# Mutating a minibinder against a putative pre-16S rRNA nuclease

The starting design is an 87-residue helical minibinder that sits across helices, a strand and neighbouring loops of its target, a putative pre-16S rRNA nuclease from candidate phyla bacteria.

Target sequence: MKSLFMRILAIDLGIKSVGLAISGPLEIPQPLKCISRRDIFEKLKNIIDEYSVRLIVVGLPLMLGGKEGKMARDARRFATQIEERLGIKTKLVDERFSTEEANRILQEKGIKWDEDSISALLILERYLEEHSN

Starting binder: MSEIEVLVAFRFKRLFMKKVKSLKGNREEQVKVLKKRIERYIGLEGEEEIRKEARELKEEVEKASEDELIENAKKVVVIVNKYFAAQ

A model of the two together, with the target as the first chain:
């Protein structure tokens, strides 16, 4: 049986801020508060150590039609930097429409939370659905 | 429960029920998925009432006919909600 200690962190990479979600207690996805991009690798190292993260899922913001634009290339470059600088395996997950869906959820439920981190929650859920045992 | 905890619990219920329903016709896999989730609650430190409910549900799942497994999945969701409420 897979270890209880495998934690997955999902990232929605923004221009100035980074949305975060974690496979929380008992492997249930939970959003975290977003963080700024300043000193992002130091901040991520702390999160990785705190939650014993073993896999990082990065949203891949494809354009409509599935083609990669500048933001998708930036996300791929960021994932590579995580692997090189922090030594954590990464996966890219299609995140088309995650931002619109995150906004809809927050408005519908009346919840005050970082939209970027709810988007990261959706990214994590999609990854888990596709990779469920 | 905070607003975010309510959202998390709701999304867990939706995804878990979807997974169990997607395995209709495959009793062995439905049982496996249910037992795997239940075992996490049996293994808690503390929360004796939740642990007892989880042990009883595990036994129920092991004896369940295919028709009963969707109801067993709903009981798993109840245990998960009780865990969140206790935090």
């Amino acid at each position: 049986m897979k270890s209880l200690f495998m934690r997955i962190l999902a990232i929605d990479l923004g221009i100035k801020s980074v949305g975060l979600a974690i496979s929380g207690p008992l492997e249930i996805p939970q959003p975290l508060k977003c963080i700024s991009r300043r000193d992002i690798f130091e901040k991520l190292k702390n999160i990785i150590d705190e939650y014993s993260v073993r896999l990082i899922v990065v949203g891949l913001p494809l354009m409509l039609g599935g083609k990669e634009g500048k933001m998708a290339r930036d996300a791929r470059r960021f994932a590579t930097q995580i692997e090189e600088r922090l030594g954590i395996k990464t996966k890219l997950v299609d995140e088309r429409f995650s931002t619109e869906e995150a906004n809809r959820i927050l408005q519908e439920k009346g919840i005050k939370w970082d939209e970027d981190s709810i988007s990261a929650l959706l990214i994590l859920e999609r990854y888990l659905e596709e990779h469920s045992n | 429960m905070s607003e975010i905890e309510v959202l998390v619990a709701f999304r867990f219920k939706r995804l878990f029920m979807k997974k169990v329903k997607s395995l209709k016709g495959n009793r062995e896999e439905q049982v496996k998925v249910l037992k795997k989730r239940i075992e996490r609650y049996i293994g808690l430190e503390g929360e004796e009432e939740i642990r007892k409910e989880a042990r009883e549900l595990k036994e129920e799942v092991e004896k369940a006919s295919e028709d009963e497994l969707i109801e067993n999945a709903k009981k798993v969701v109840v245990i998960v909600n009780k865990y969140f409420a206790a935090q």

On binder helix 1, I4 rests against target P31 and W113, L7 against I105 and I111, V8 against Q30, F12 against I28, and L15 against E125 and E129. Binder R11 and K18 form salt bridges with target E125 and E129, respectively. Binder R37, R40, Y41, L44 and Y83 gather around target L26, with binder F84 beside target I28.

All structures and outcomes here are computed rather than measured, with each effect judged by comparing predicted interfaces.

## Y41I+E59K

What does Y41I+E59K do to the starting design? Predicted affinity is higher, and this mutant becomes the parent sequence. On helix 2, I41 lies against target L26 as the tyrosine did, while position 59 on helix 3 has no lasting contact before or after. A branched aliphatic side chain may fit the leucine better, although neither mutation is tested alone.

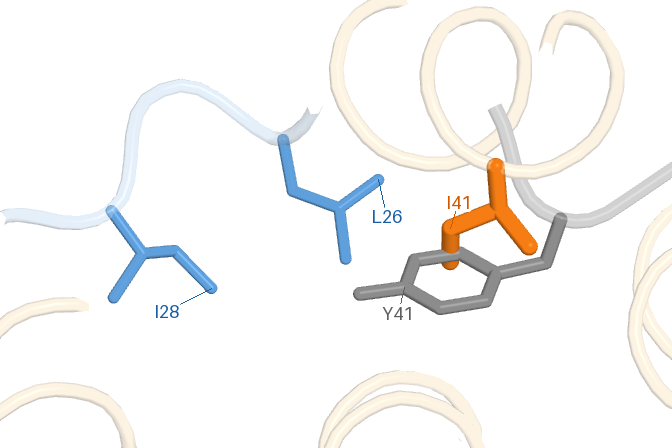
Y41I is shown beside target L26 and I28, with the old side chain gray, the new one orange and target residues blue. The close-ups each come from a single predicted structure, whose polar contacts are dashed; only those that persist from model to model count as bonds in the text.

## I4D+V8F

How does helix 1 respond to I4D+V8F? The mutant is expected to be a far weaker binder, so the parent stays. Binder I4 and V8 normally cover target P31, W113 and Q30, but the mutant cannot be placed reliably on the target. A charge in a hydrophobic patch, an oversized ring, or both could be responsible.

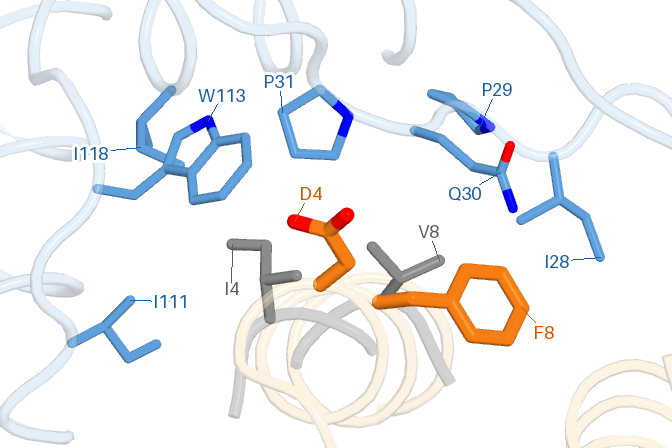
I4D+V8F is shown with target Q30, P31, W113 and their neighbours.

## I4P

What happens with I4P alone? Predicted affinity is lower, and the mutation is dropped. Proline keeps the contact with target W113 but loses P31. Binder E3 gains a hydrogen bond to the backbone of target K112, and binder F10 meets target K109, yet these apparently cannot replace isoleucine's fuller hydrophobic coverage.

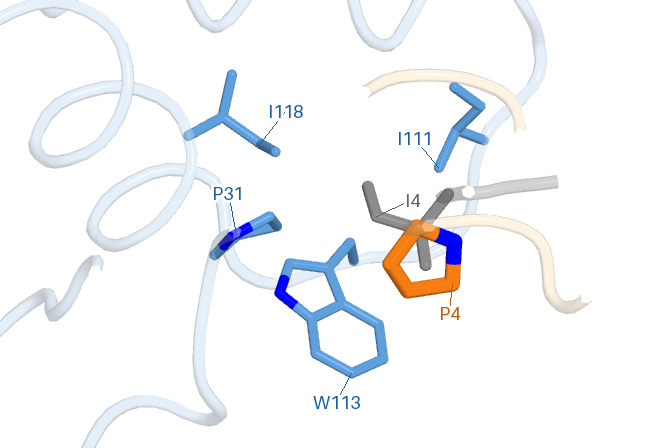
I4P is shown near target P31, I111, W113 and I118.

## R40L

What follows from R40L on helix 2? This mutant is expected to be a stronger binder and becomes the parent sequence. Arginine lay against target F5, L26 and E27 and formed a salt bridge with E27, whereas leucine simply rests on L26 and E27. Compact nonpolar packing here seems to be worth more than the charge pair.

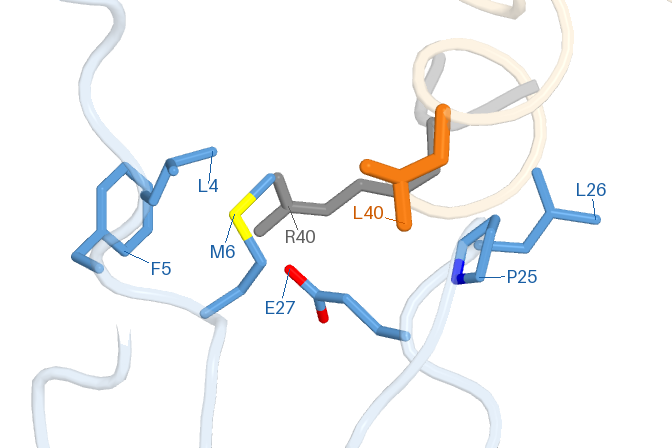
R40L is shown with target F5, L26, E27 and nearby residues.

## E5N+F10E+R37K+N72L

How does E5N+F10E+R37K+N72L fare? Predicted affinity is higher, and all four mutations join the parent sequence. Binder F10 had no consistent partner, but E10 forms a salt bridge with target K109. K37 keeps arginine's hydrogen bond to the backbone of target L26, and positions 5 and 72 still make no lasting contact. Binder L44 also reaches target P25, and binder F84 reaches Q30. The new salt bridge is a plausible contributor, but its effect is not isolated.

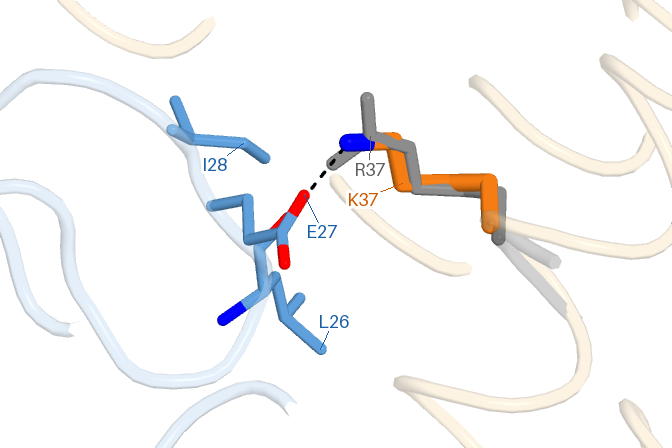
R37K is shown beside target L26, E27 and I28.

## F12Y+I41V

What is the effect of F12Y+I41V? Predicted affinity is far lower, and the parent is kept. Binder Y12 still meets target I28, while the shorter V41 only grazes target L26. The added hydroxyl may be costly in a nonpolar spot, and thinner coverage of L26 may add to the loss.

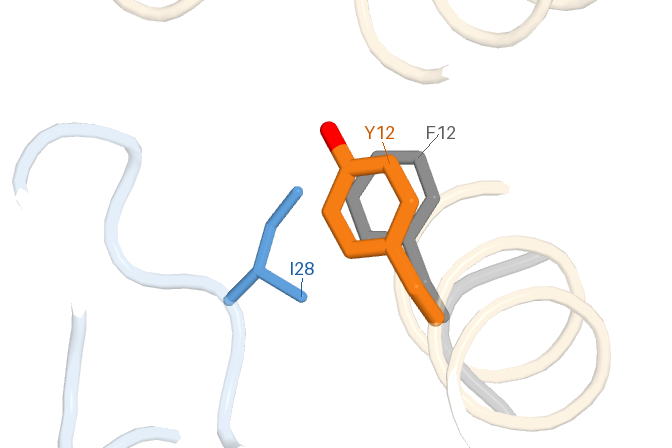
F12Y is shown against target I28.

## F12W+I41S

And F12W+I41S, at the same positions? A far weaker binder is expected, so neither mutation is kept. W12 stays on target I28, but small, polar S41 hardly reaches target L26. Binder V80 loses its contact with target I28, and F84 loses Q30, although binder K18 regains its salt bridge with E129. The larger ring may unsettle the surrounding packing, but serine could equally explain the decline.

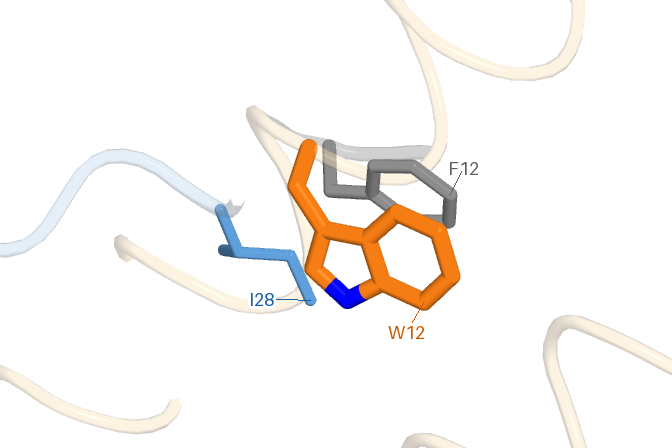
F12W is shown against target I28.

## L15F+E39Y

Where does L15F+E39Y leave the design? Predicted affinity is about the same, and the parent sequence stands. F15 lies along target E125 as leucine did, and position 39 on helix 2 has no regular partner in either form. Both positions appear to tolerate these replacements.

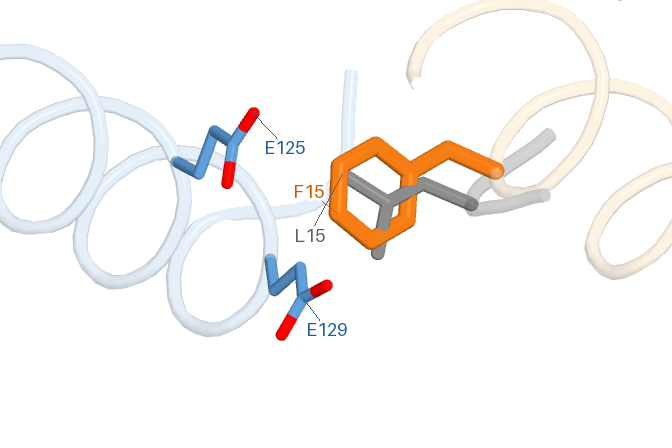
L15F is shown near target E125 and E129.

## R11K+Y83D

What comes of R11K+Y83D? Predicted affinity is much lower, and the mutant is set aside. In the parent, binder R11 forms salt bridges with target E101 and E125. Lysine keeps E125 and meets L121, but gives up E101. On helix 4, D83 scarcely reaches target L26, which tyrosine covered. Binder L40 also loses target E27, and new contacts from binder R14 to E125 and E129 and from L15 to P29 do not compensate. Either the lost charge pair or the uncovered leucine could dominate.

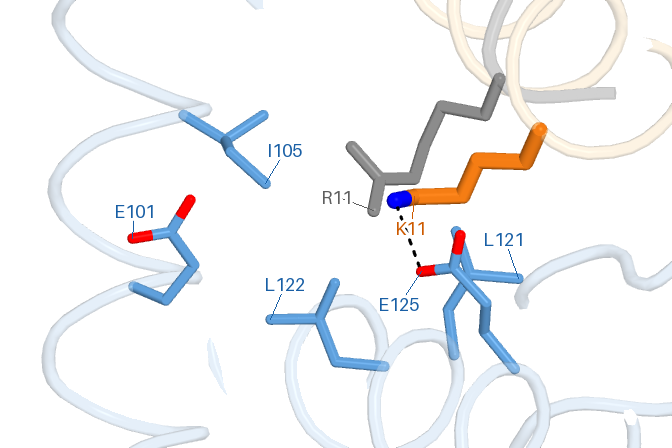
R11K is shown among target E101, I105, L121, L122 and E125.

## V8G

How does V8G alone compare with the parent? It is expected to be a much weaker binder and is not carried forward. Valine rested on target Q30, whereas glycine only brushes I28 and P29. Binder L44 loses target P25, while L7 gains L121 and K18 pairs with E129. Removing the side chain probably leaves a gap, and glycine may also loosen helix 1.

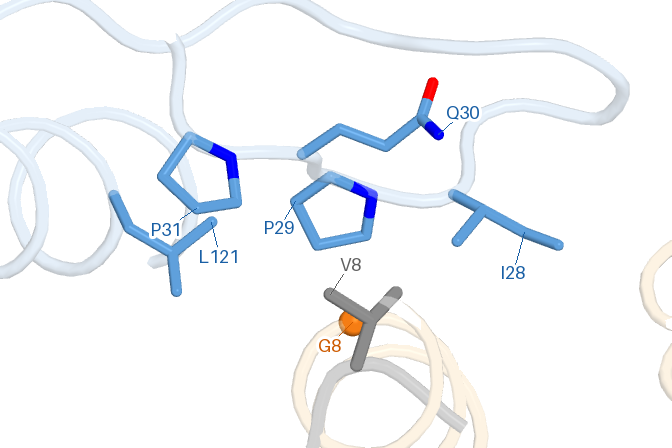
V8G is shown with target I28, P29, Q30, P31 and L121.

## E10D+V80L

What does E10D+V80L change? Predicted affinity is lower, so the parent remains. D10 preserves the salt bridge with target K109, and L80 on helix 4 touches target L26 in addition to I28. These contacts do not explain the decline.

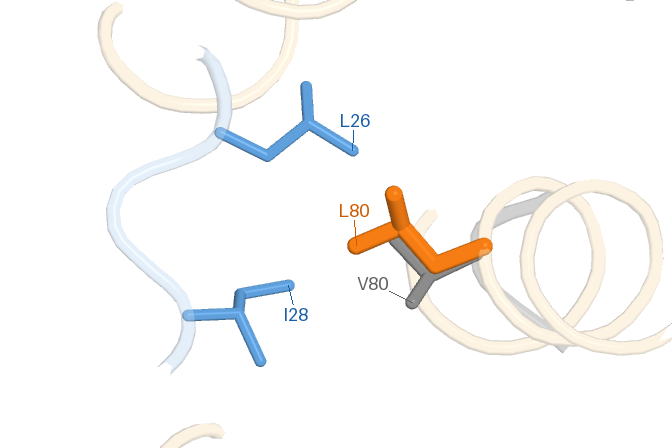
V80L is shown beside target L26 and I28.

## L40M+I41V

How does helix 2 take L40M+I41V? The mutant is expected to be a weaker binder and is dropped. M40 still contacts target L26 and E27, and V41 still contacts L26. Around them, binder V80 shifts from target I28 to L26, Y83 gains P25, L44 loses P25, and F84 loses Q30. This suggests that small changes in shape rearrange the whole cluster, though neither mutation can be singled out.

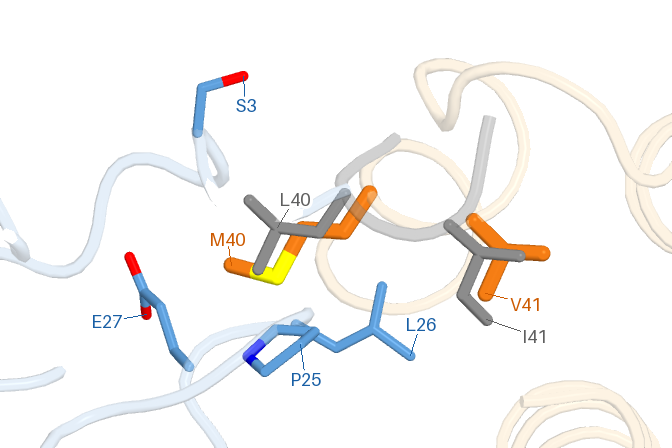
L40M+I41V is shown with target S3, P25, L26 and E27.

## E3D+L7D+V8I+F84W

What results from E3D+L7D+V8I+F84W? Predicted affinity is far lower, leaving the parent in place. Binder position 3 remains marginal, I8 adds target P31 to Q30, and W84 keeps target I28 and Q30. D7 trades target I105 for W113 while staying on I111, which puts a charge among hydrophobic side chains. Binder E10, L15 and V80 lose target K109, E125 and I28, respectively, while R11 gains W113. L7D is a reasonable suspect, but it is not tested alone.

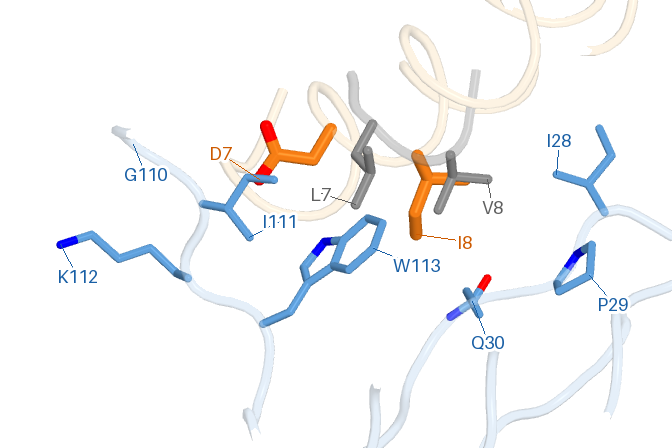
V8I and L7D are shown with target Q30, I111, W113 and their neighbours.

## V8M+R11W+K19T+Y83F

How does V8M+R11W+K19T+Y83F turn out? A much weaker binder is predicted, and none of the mutations is kept. M8 extends from target Q30 to P31 and L121, F83 adds P25 to L26, and T19 gives up a faint contact with the target's C-terminus. W11 lies on target I105, L121 and L122, but lacks arginine's salt bridges. Binder L7, L44 and V80 lose target I105, P25 and I28, respectively. Lost charge pairing and added bulk may both contribute.

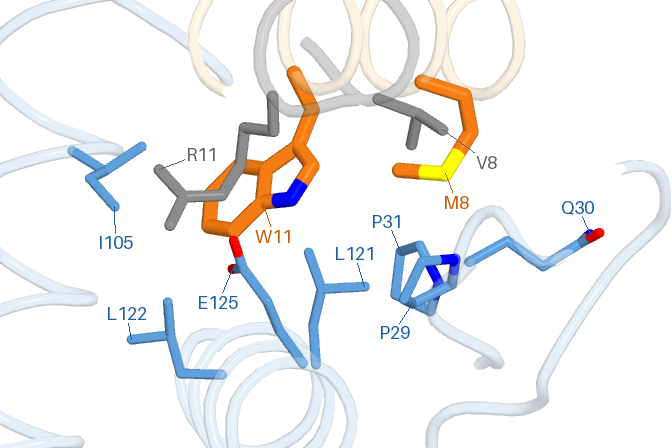
R11W and V8M are shown with target residues including Q30, P31, I105, L121 and E125.

## R11Y

What does R11Y do by itself? Predicted affinity is lower, so arginine stays. Tyrosine contacts target E101, A102, I105, L121 and L122, but cannot form salt bridges with E101 and E125. Binder E10 loses target K109 and L7 loses I111, although binder E3 and V6 pick up contacts in that region. Broad packing seems a poor substitute for a positive charge between the target's glutamates.

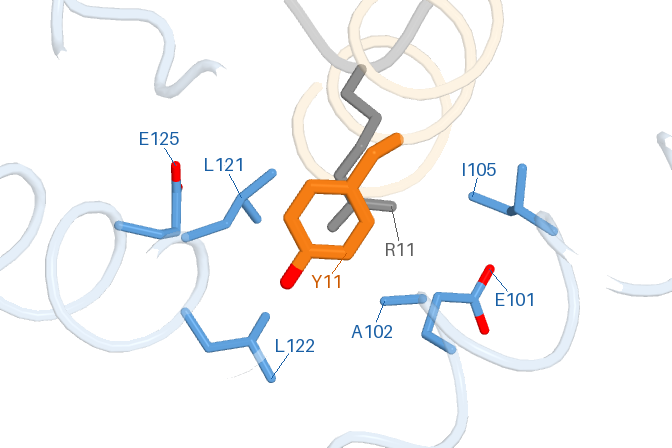
R11Y is shown among target E101, A102, I105, L121, L122 and E125.

## F12N+Y83Q

What happens with F12N+Y83Q? Predicted affinity is far lower, and the parent is retained. N12 still touches target I28, Q83 still touches target L26, and binder K18 pairs with target E129. The contacts alone do not explain the loss, but polar amides probably cover these hydrophobic residues less well than aromatic rings do.

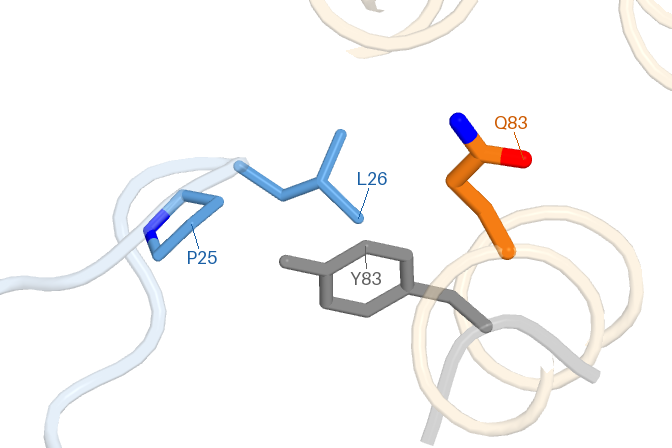
Y83Q is shown beside target P25 and L26.

## The final design

The best design carries E5N+F10E+R37K+R40L+Y41I+E59K+N72L. Its interface is modelled with confidence, and its predicted affinity is far higher than that of the starting design.

Final binder: MSEINVLVAERFKRLFMKKVKSLKGNREEQVKVLKKKIELIIGLEGEEEIRKEARELKKEVEKASEDELIELAKKVVVIVNKYFAAQ

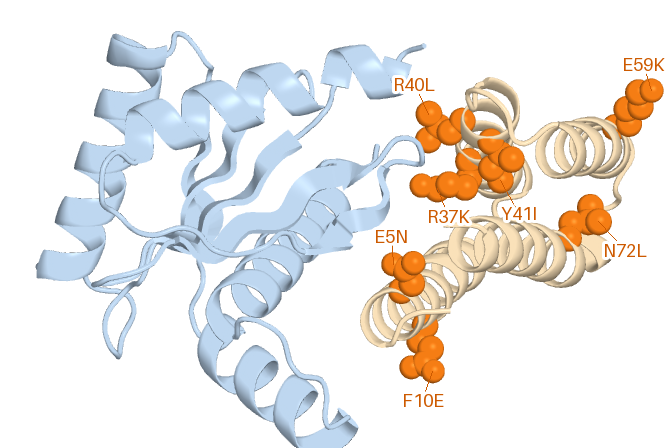
The final complex is shown with the target pale blue, the binder pale orange and side chains that differ from the start as orange spheres.

## What this target wants from a binder

The predictions favor a close-fitting, largely nonpolar cradle for target L26 and I28. Binder L40, I41, L44 and Y83 surround L26, K37 hydrogen-bonds to its backbone, and F12, V80 and F84 cover I28. Leucine at position 40 is favored over arginine in isolation, while support for I41, F12 and Y83 comes from combined mutations.

Along helix 1, the predictions favor hydrophobic I4 and L7 against target P31, W113, I105 and I111, and a compact valine at position 8 against Q30. They also favor complementary charge, with arginine at position 11 between target E101 and E125 and, less certainly, glutamate at position 10 facing K109.

The clearest things to avoid are proline at binder position 4, glycine at 8 and tyrosine at 11. Combined mutants also argue against acidic or small polar side chains at 4, 7, 12, 41 and 83, and against extra bulk at 8 and 12. Added contacts alone do not ensure higher predicted affinity, which appears to depend on matching the shape and chemistry of each patch.